# Fitting a nanobody to an HxlR family regulator

A glutamate on one of the target's helices sits in the middle of this site, where the starting nanobody's CDR2 loop meets it with both backbone hydrogen bonds and side chains. The target is a DNA-binding HxlR family transcriptional regulator from Methanococcus maripaludis.

Target sequence: MILKVLSKKNMKEILELLYKHDELYFSQFLQKLGLNHNTISRVLNELIDLEMVSKREDDTGGHKLSKTYYKITEKGKKVIIFYELESVFEDLKPDQKIVYQIVSK

Starting nanobody: QVQLVETGGGLVQAGGSLRLSCATSGFLTIDYSMGWYRQAPGKERELVASIYVYGVIVYADSVKGRFTISRDNAKNTISLEMNSLKPDDTAVYYCNIKRYGSKPYENWGQGTQVTVSS

Predicted starting complex, target first:
Amino acid sequence: MILKVLSKKNMKEILELLYKHDELYFSQFLQKLGLNHNTISRVLNELIDLEMVSKREDDTGGHKLSKTYYKITEKGKKVIIFYELESVFEDLKPDQKIVYQIVSK
Amino acid sequence: QVQLVETGGGLVQAGGSLRLSCATSGFLTIDYSMGWYRQAPGKERELVASIYVYGVIVYADSVKGRFTISRDNAKNTISLEMNSLKPDDTAVYYCNIKRYGSKPYENWGQGTQVTVSS
């Protein structure tokens, strides 16, 4: 159930960071979020399993040292809207009538 | 601290148009949602329009199809294009910015008067 997954600890922060930066390698999450390695690894793996994040290896002609890069998918970009809608609906007054629209990029 | 200054208010006849603008100082990122609120004498301040970071745009039902919010991050401005104005649109209009999350922030402009005569 997508809402249950999105409410898990650190899920929002990691997904939003990738939205802003397009692509990051693992240590950049450590530097930017101040979270421990195991937490970041677990969240990234779950986002990959959900197809909200993809990873690629930086393979430069067989070098043994490579970096893994993480990128938000088009699905992830759409799913992030749930966090905005949460904010919109938290601010609604009980009888307030609104129209809202989502402008996809 | 981000400061907000509204401009573009004034007196206009019913059916006319106005364009409100909100200039921001120190606002250099797209992390903020931005909006317009209005308050008529004796009434509570109410949402008019908001534009959010990831693509959500909200309008009060009463202004749907007549008002358009837009944002220009390069110029650090938000705008409200108001068409087909009605006397009921008479109010002080306030610009607002808000950031959600672990470091929340909110600020308001001082307001600009819009008066729509019949």

Every structure and every change in binding described here is computed, not measured. Residues are numbered sequentially along each chain, without an antibody numbering scheme. Each design is compared with the baseline, the best design so far, and its mutations carry forward only if it becomes the new baseline.

## CDR2 and the helical face

Does the V53→N + Y54→L + Y100→L design hold on to the target more tightly?

Seemingly not; its predicted grip loosens. Binder L54 still lies against target Y19, I80, I81 and E84, but lacks the tyrosine's hydrogen bond to target E16. In CDR3, L100 likewise gives up a hydrogen bond to target D91, while N53 keeps its backbone bond to target E84. No single mutation can take the blame.

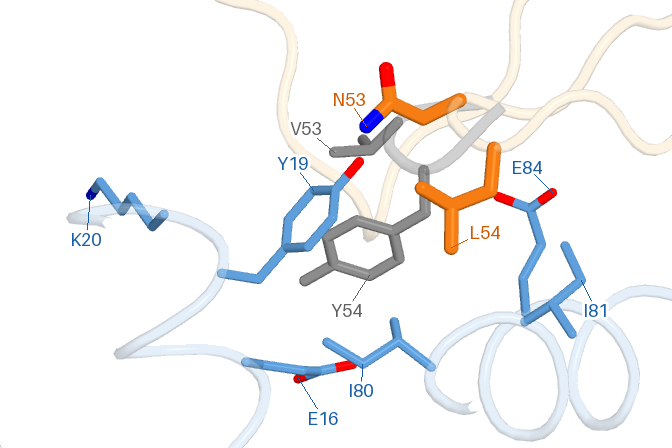
Y54→L and V53→N near target E16, Y19 and E84, with old side chains in gray, new ones in orange and target residues in blue. In every panel, a dashed line is a polar contact in that particular model; the text follows the consensus of the predictions, so the two can differ.

Does V53→Y + Y54→F + I57→M make this a better or a worse binder?

A better one, by prediction, and it becomes the baseline. Binder Y53 reaches target Y19, and F54 keeps the contacts with target Y19, I80, I81 and E84 while letting go of E16. Binder M57 trades target Q101 for V99, forming a bond between backbones as paired strands do. Elsewhere, binder I30 gains target Y19 and K20, and binder V56 loses E84. The credit belongs to the mutations as a group.

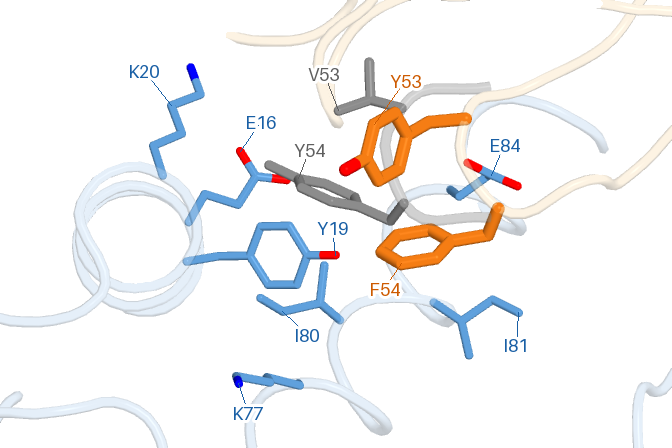
Y54→F and V53→Y near target Y19, I80, I81 and E84.

In which direction does F54→K shift affinity for the target?

Downward; predicted affinity drops. The lysine hydrogen-bonds to target Y19, but the ring's packing against target Y19 and I80 is gone. A flexible, charged side chain is probably a poor cover for this largely nonpolar patch.

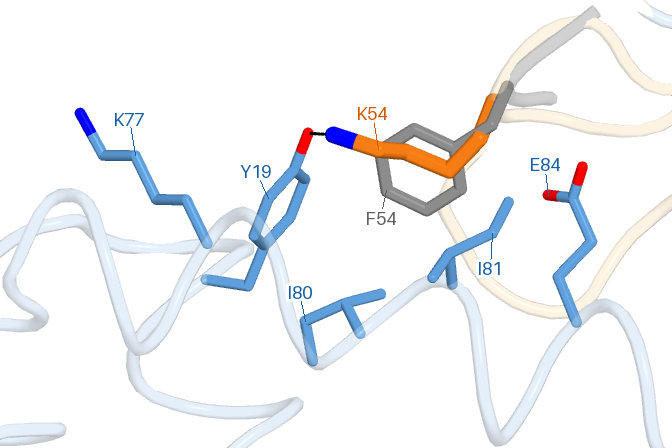
F54→K beside target Y19, K77, I80 and I81.

## CDR1 beside target E16 and Y19

If you try I30→H, what outcome for binding do you anticipate?

A predicted decline. Binder I30 rests on target E16, Y19 and K20, whereas histidine keeps only E16, and the salt bridge from binder D31 to target K20 disappears. The more polar ring seems to fit here less well than an aliphatic chain.

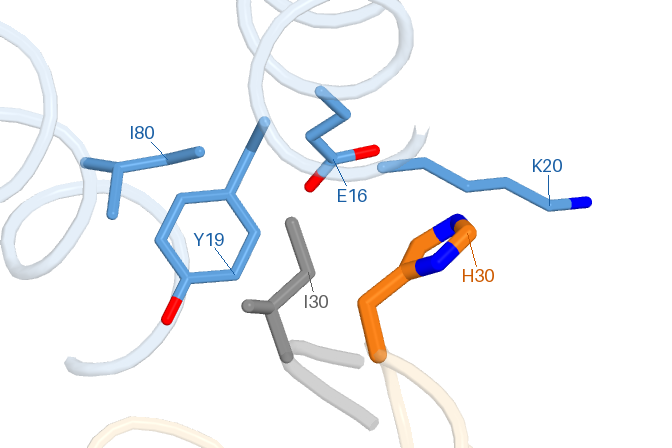
I30→H beside target E16, Y19 and K20.

Does the I30→L design grip the target more tightly?

Seemingly yes, in the model, and it becomes the baseline. Leucine keeps target E16 and Y19 but leaves K20, and the neighboring binder D31 moves its salt bridge from target K20 to K12. Because the two side chains differ only in branching, the gain plausibly comes from shape and from how CDR1 settles.

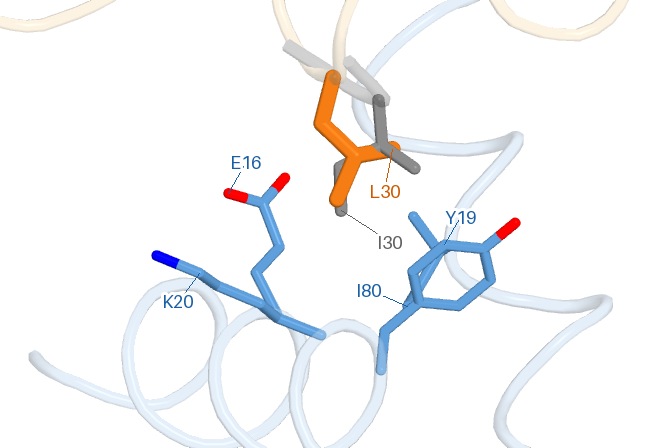
I30→L beside target E16, Y19 and K20.

## The target strand and the helix facing CDR3

Is the nanobody a better or a worse binder with V56→E + Y59→W + Y100→D?

It is predicted to be far worse, with no reliable placement on the target. In the baseline, binder V56 touches target V88 and Y100, binder Y59 lies along target K97 and V99, and binder Y100 hydrogen-bonds to target D91. New acids beside a nonpolar surface and beside D91 could both hurt, but their effects cannot be separated.

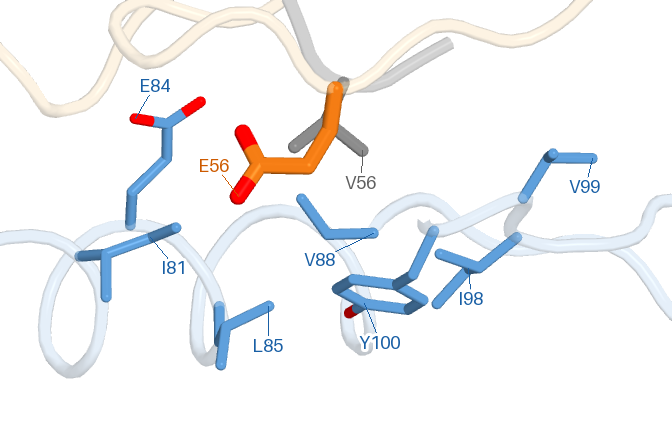
V56→E among target E84, L85, V88 and Y100.

Which way does V58→W move affinity?

Sharply downward, by prediction, and the binding mode becomes uncertain. Binder V58 sits against target Q96, between M57 and Y59, whose backbones pair with the target strand. Tryptophan is probably too bulky to let that pairing close.

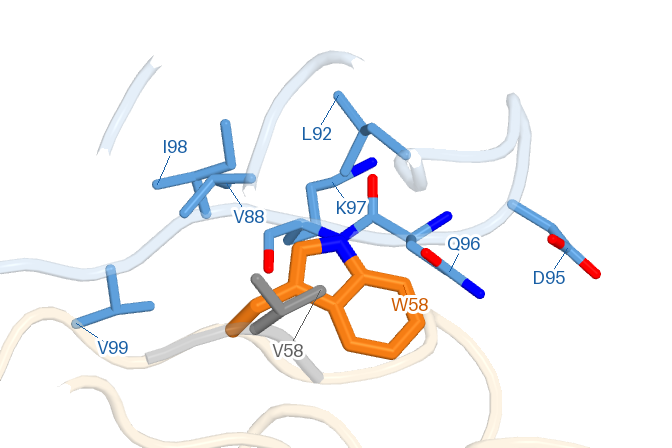
V58→W laid onto the earlier design's pose, near target V88, L92, Q96 and I98.

What would you expect for binding from Y52→F + F54→Y + Y100→D?

A large predicted decline, leaving no trustworthy complex to inspect. The mutations remove a hydroxyl near target E84 and V88, add one at the patch around target Y19, and replace the CDR3 partner of target D91 with a like charge. Both designs containing Y100→D fare badly, which suggests repulsion, though neither isolates it.

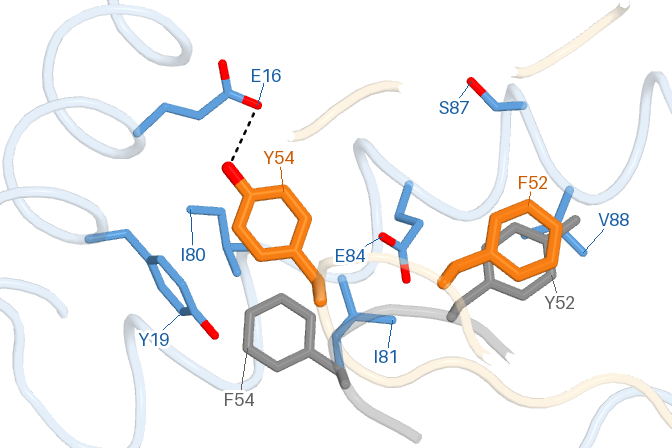
F54→Y and Y52→F near target Y19, E84, S87 and V88.

Does the nanobody hold on more firmly with Y100→Q?

Seemingly not; its modelled hold weakens. Glutamine stays against target S87 and hydrogen-bonds to target K12, but the bond to target D91 is lost. In CDR1, D31 loses its salt bridge to target K12 and L30 loses target Y19. The new bond apparently does not repay these losses.

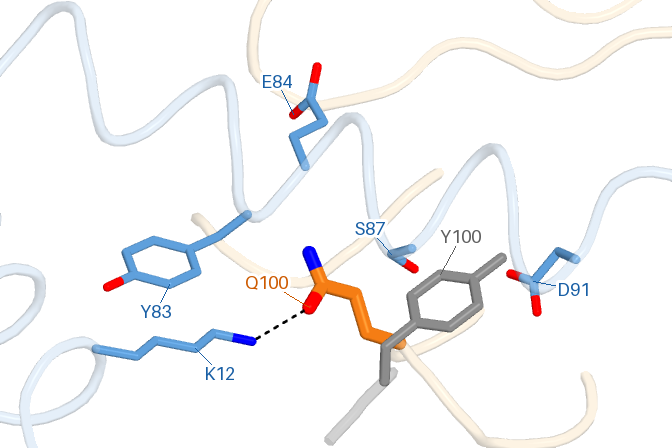
Binder Y100→Q near target K12, S87 and D91.

Would you judge F54→E + V58→T + Y100→S to give a better or a worse binder?

A much worse one, as computed, with no convincing bound arrangement. Glutamate replaces the ring covering target I80 and I81, close to the acidic E84. Threonine adds polarity beside target Q96, and serine is probably too short to reach target D91. Any of these could contribute.

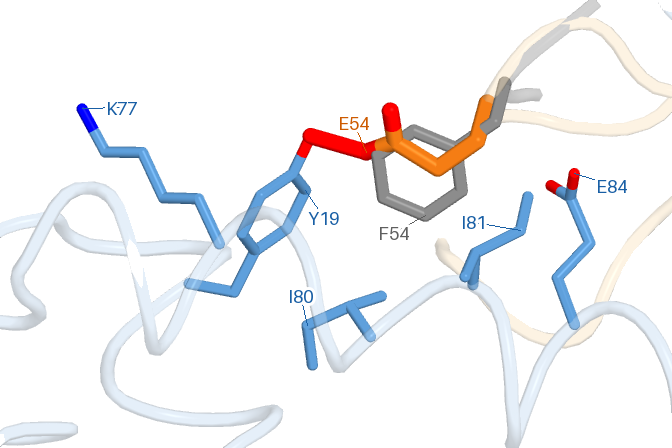
F54→E beside target Y19, I80, I81 and E84.

Where does affinity go with L30→V + Y52→F + Y100→N?

Downward; predicted affinity falls steeply. The shorter binder V30 loses target Y19 and only grazes E16, and binder D31 loses its bridge to target K12. Binder N100 keeps target S87 but no longer bonds to D91. Binder F52 retains target E84 and V88, so the visible losses lie in CDR1 and CDR3, although that does not prove F52 harmless.

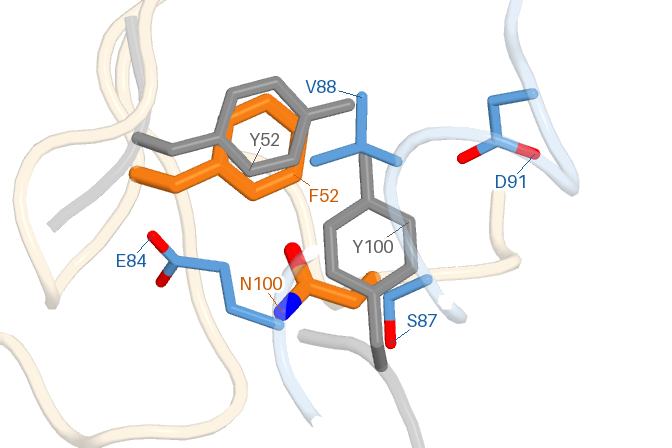
Binder Y52→F and Y100→N near target E84, S87, V88 and D91.

## The CDR2 turn and its surroundings

If you introduce D31→T + G55→L + Y59→G, what happens to binding?

A steep decline is predicted, and the nanobody finds no dependable position. Threonine cannot form the salt bridge to target K12, and G59 has no side chain to lay on target V99. Leucine adds bulk where binder G55 just brushes target E84 and V99, possibly crowding the turn. Which matters most is unresolved.

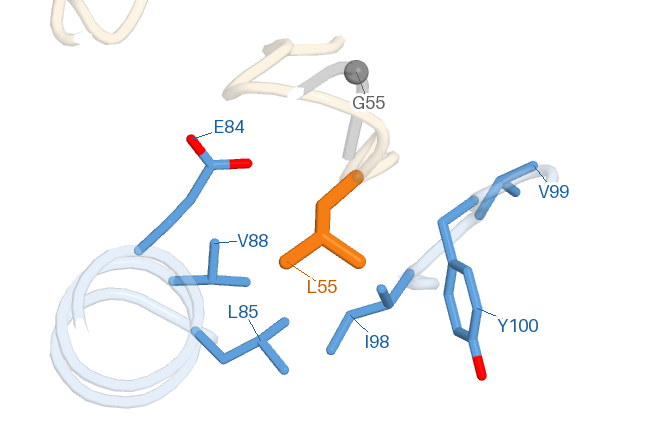
G55→L laid onto the earlier design's pose, near target E84, V99 and Y100.

Does the V56→F design cling more tightly to the target?

Seemingly yes; predicted binding improves, and this becomes the baseline. Valine touches only target V88 and Y100. Phenylalanine keeps both and extends to target I81, E84 and L85. The ring appears to fill a mostly hydrophobic space between the helix and the end of the strand that valine leaves partly empty.

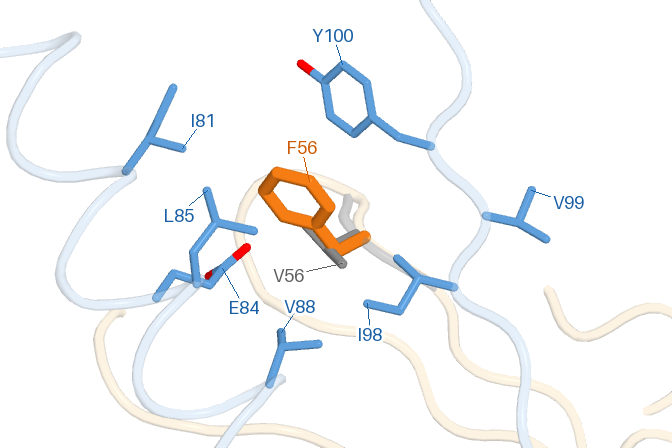
V56→F among target I81, E84, L85, V88 and Y100.

Does F54→Y leave you with a better or a worse binder?

A far worse one, according to the prediction. Tyrosine keeps all of the phenylalanine's partners and adds packing and a hydrogen bond with target E16, so the contacts do not explain the drop. Stripping water from the hydroxyl and the carboxylate may cost more than their bond returns, but that is conjecture.

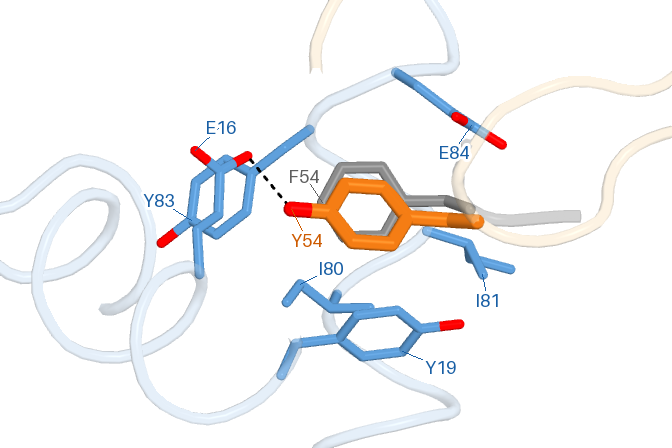
F54→Y with the old binder laid onto the new pose, near target E16, Y19 and I80.

In which direction does F54→W push affinity?

Downward; affinity is expected to drop. Tryptophan holds target Y19, I81 and E84 but loses I80, as lysine does at this position. The larger ring presumably sits differently, so being aromatic is not enough.

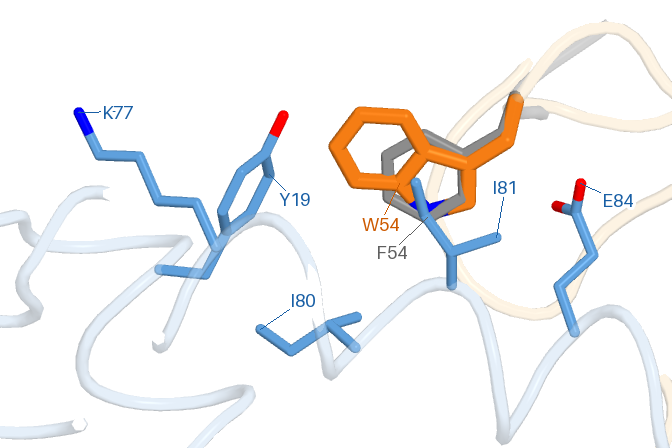
F54→W beside target Y19, I80, I81 and E84.

What outcome do you anticipate from D31→N + Y59→W + K98→E?

A decline in computed binding. Binder N31 exchanges the salt bridge to target K12 for a hydrogen bond to E16, which also removes a like-charge pairing with E16. Binder W59 preserves the contacts with target K97 and V99. In CDR3, E98 puts a negative charge near target D91, where lysine forms a salt bridge. The charge changes are the likelier cause, though neither is tested alone.

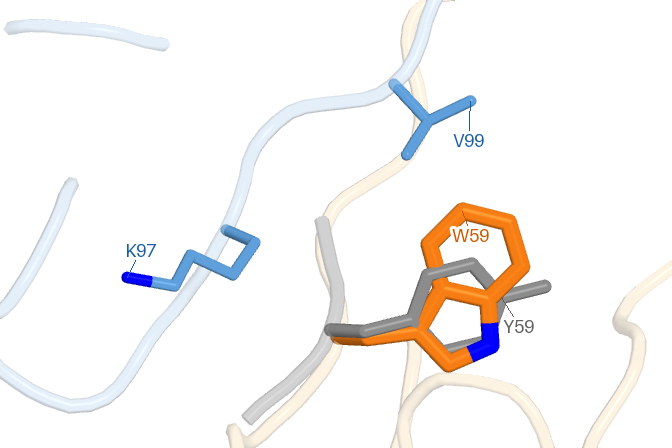
Y59→W beside target K97 and V99.

Is the target held more tightly after F56→H?

Seemingly not; the predicted grip loosens greatly, and no credible complex emerges. Histidine is a ring too, but smaller and more polar. Its nitrogens would probably find few partners among target I81, L85 and V88, which the phenylalanine covers.

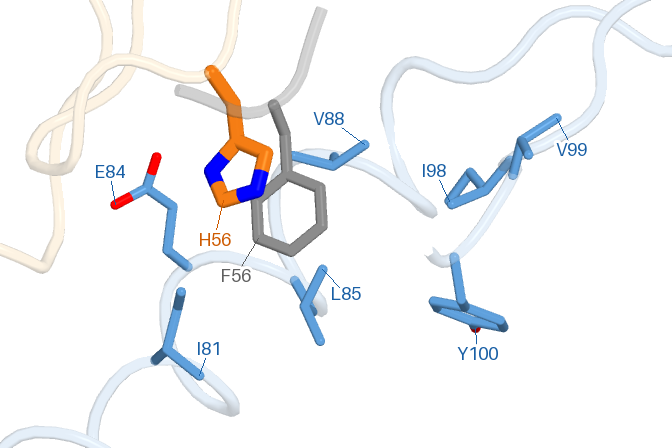
F56→H among target I81, L85, V88 and Y100.

Does F56→A produce a better or a worse binder?

A far worse one in the model, again without a well-defined position. A methyl group cannot span the space from target I81 to target Y100. Taken with valine and histidine, this suggests that position 56 needs both size and hydrophobicity.

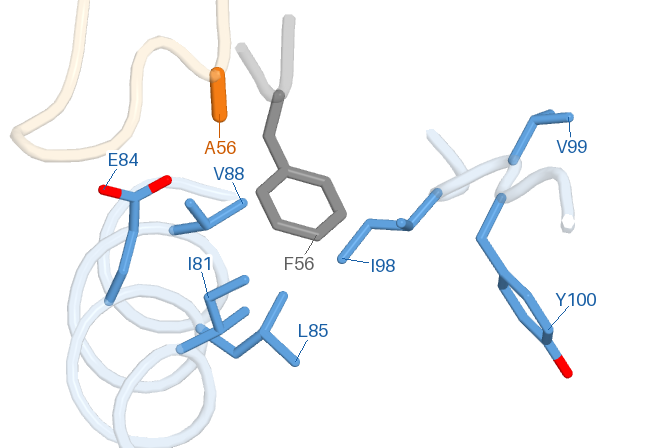
F56→A among target I81, L85, V88 and Y100.

Which way does G55→S shift affinity?

Downward; modelled affinity falls. Serine, like glycine, only skims target E84, V99 and Y100, and elsewhere binder Y52 loses target S87. These contacts explain little. The turn may depend on a backbone shape that glycine adopts more easily.

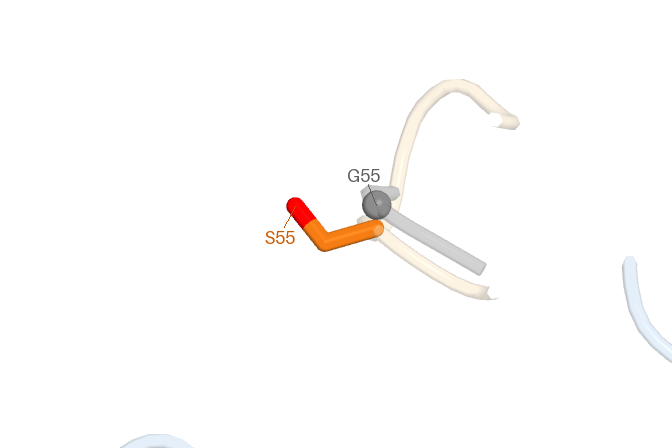
G55→S, with no target residue close enough to be drawn.

## The whole interface

The best design carries I30→L + V53→Y + Y54→F + V56→F + I57→M and is predicted to bind far better than the starting nanobody.

Final sequence: QVQLVETGGGLVQAGGSLRLSCATSGFLTLDYSMGWYRQAPGKERELVASIYYFGFMVYADSVKGRFTISRDNAKNTISLEMNSLKPDDTAVYYCNIKRYGSKPYENWGQGTQVTVSS

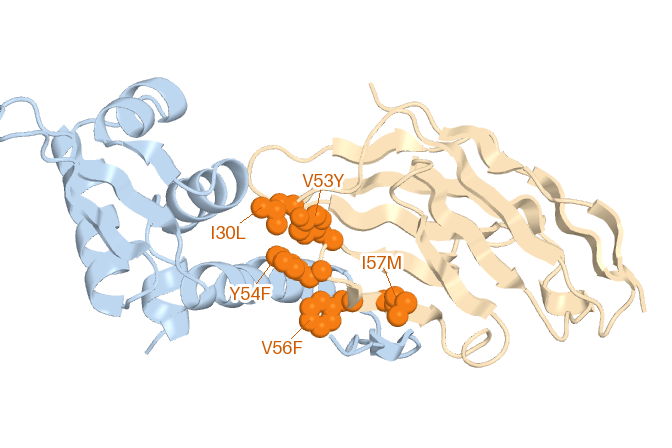
The final complex, with the target in pale blue, the binder in pale orange and side chains that differ from the start as orange spheres.

The predictions favor an interface carried by CDR2, with phenylalanine at binder positions 54 and 56 and glycine between them. F54 covers target Y19, I80 and I81, F56 lies against target I81, L85, V88 and Y100, and the loop's backbone bonds to target E84. Binder M57 and Y59 pair with the target strand, with a compact valine between them.

Around this core, the predictions favor leucine at binder position 30, against target E16 and Y19, and retain complementary polar partners: binder D31 for target K12, and binder K98 and Y100 for target D91. The evidence for Y53, M57, Y59, D31 and K98 is weaker, since they change only alongside other mutations.

The predictions disfavor lysine, tyrosine or tryptophan at binder position 54, small or polar residues at 56, histidine at 30, serine at 55, tryptophan at 58 and replacement of binder Y100. Acids facing target D91 also look unfavorable. On this surface, an added hydrogen bond is not expected to make up for a poorer fit.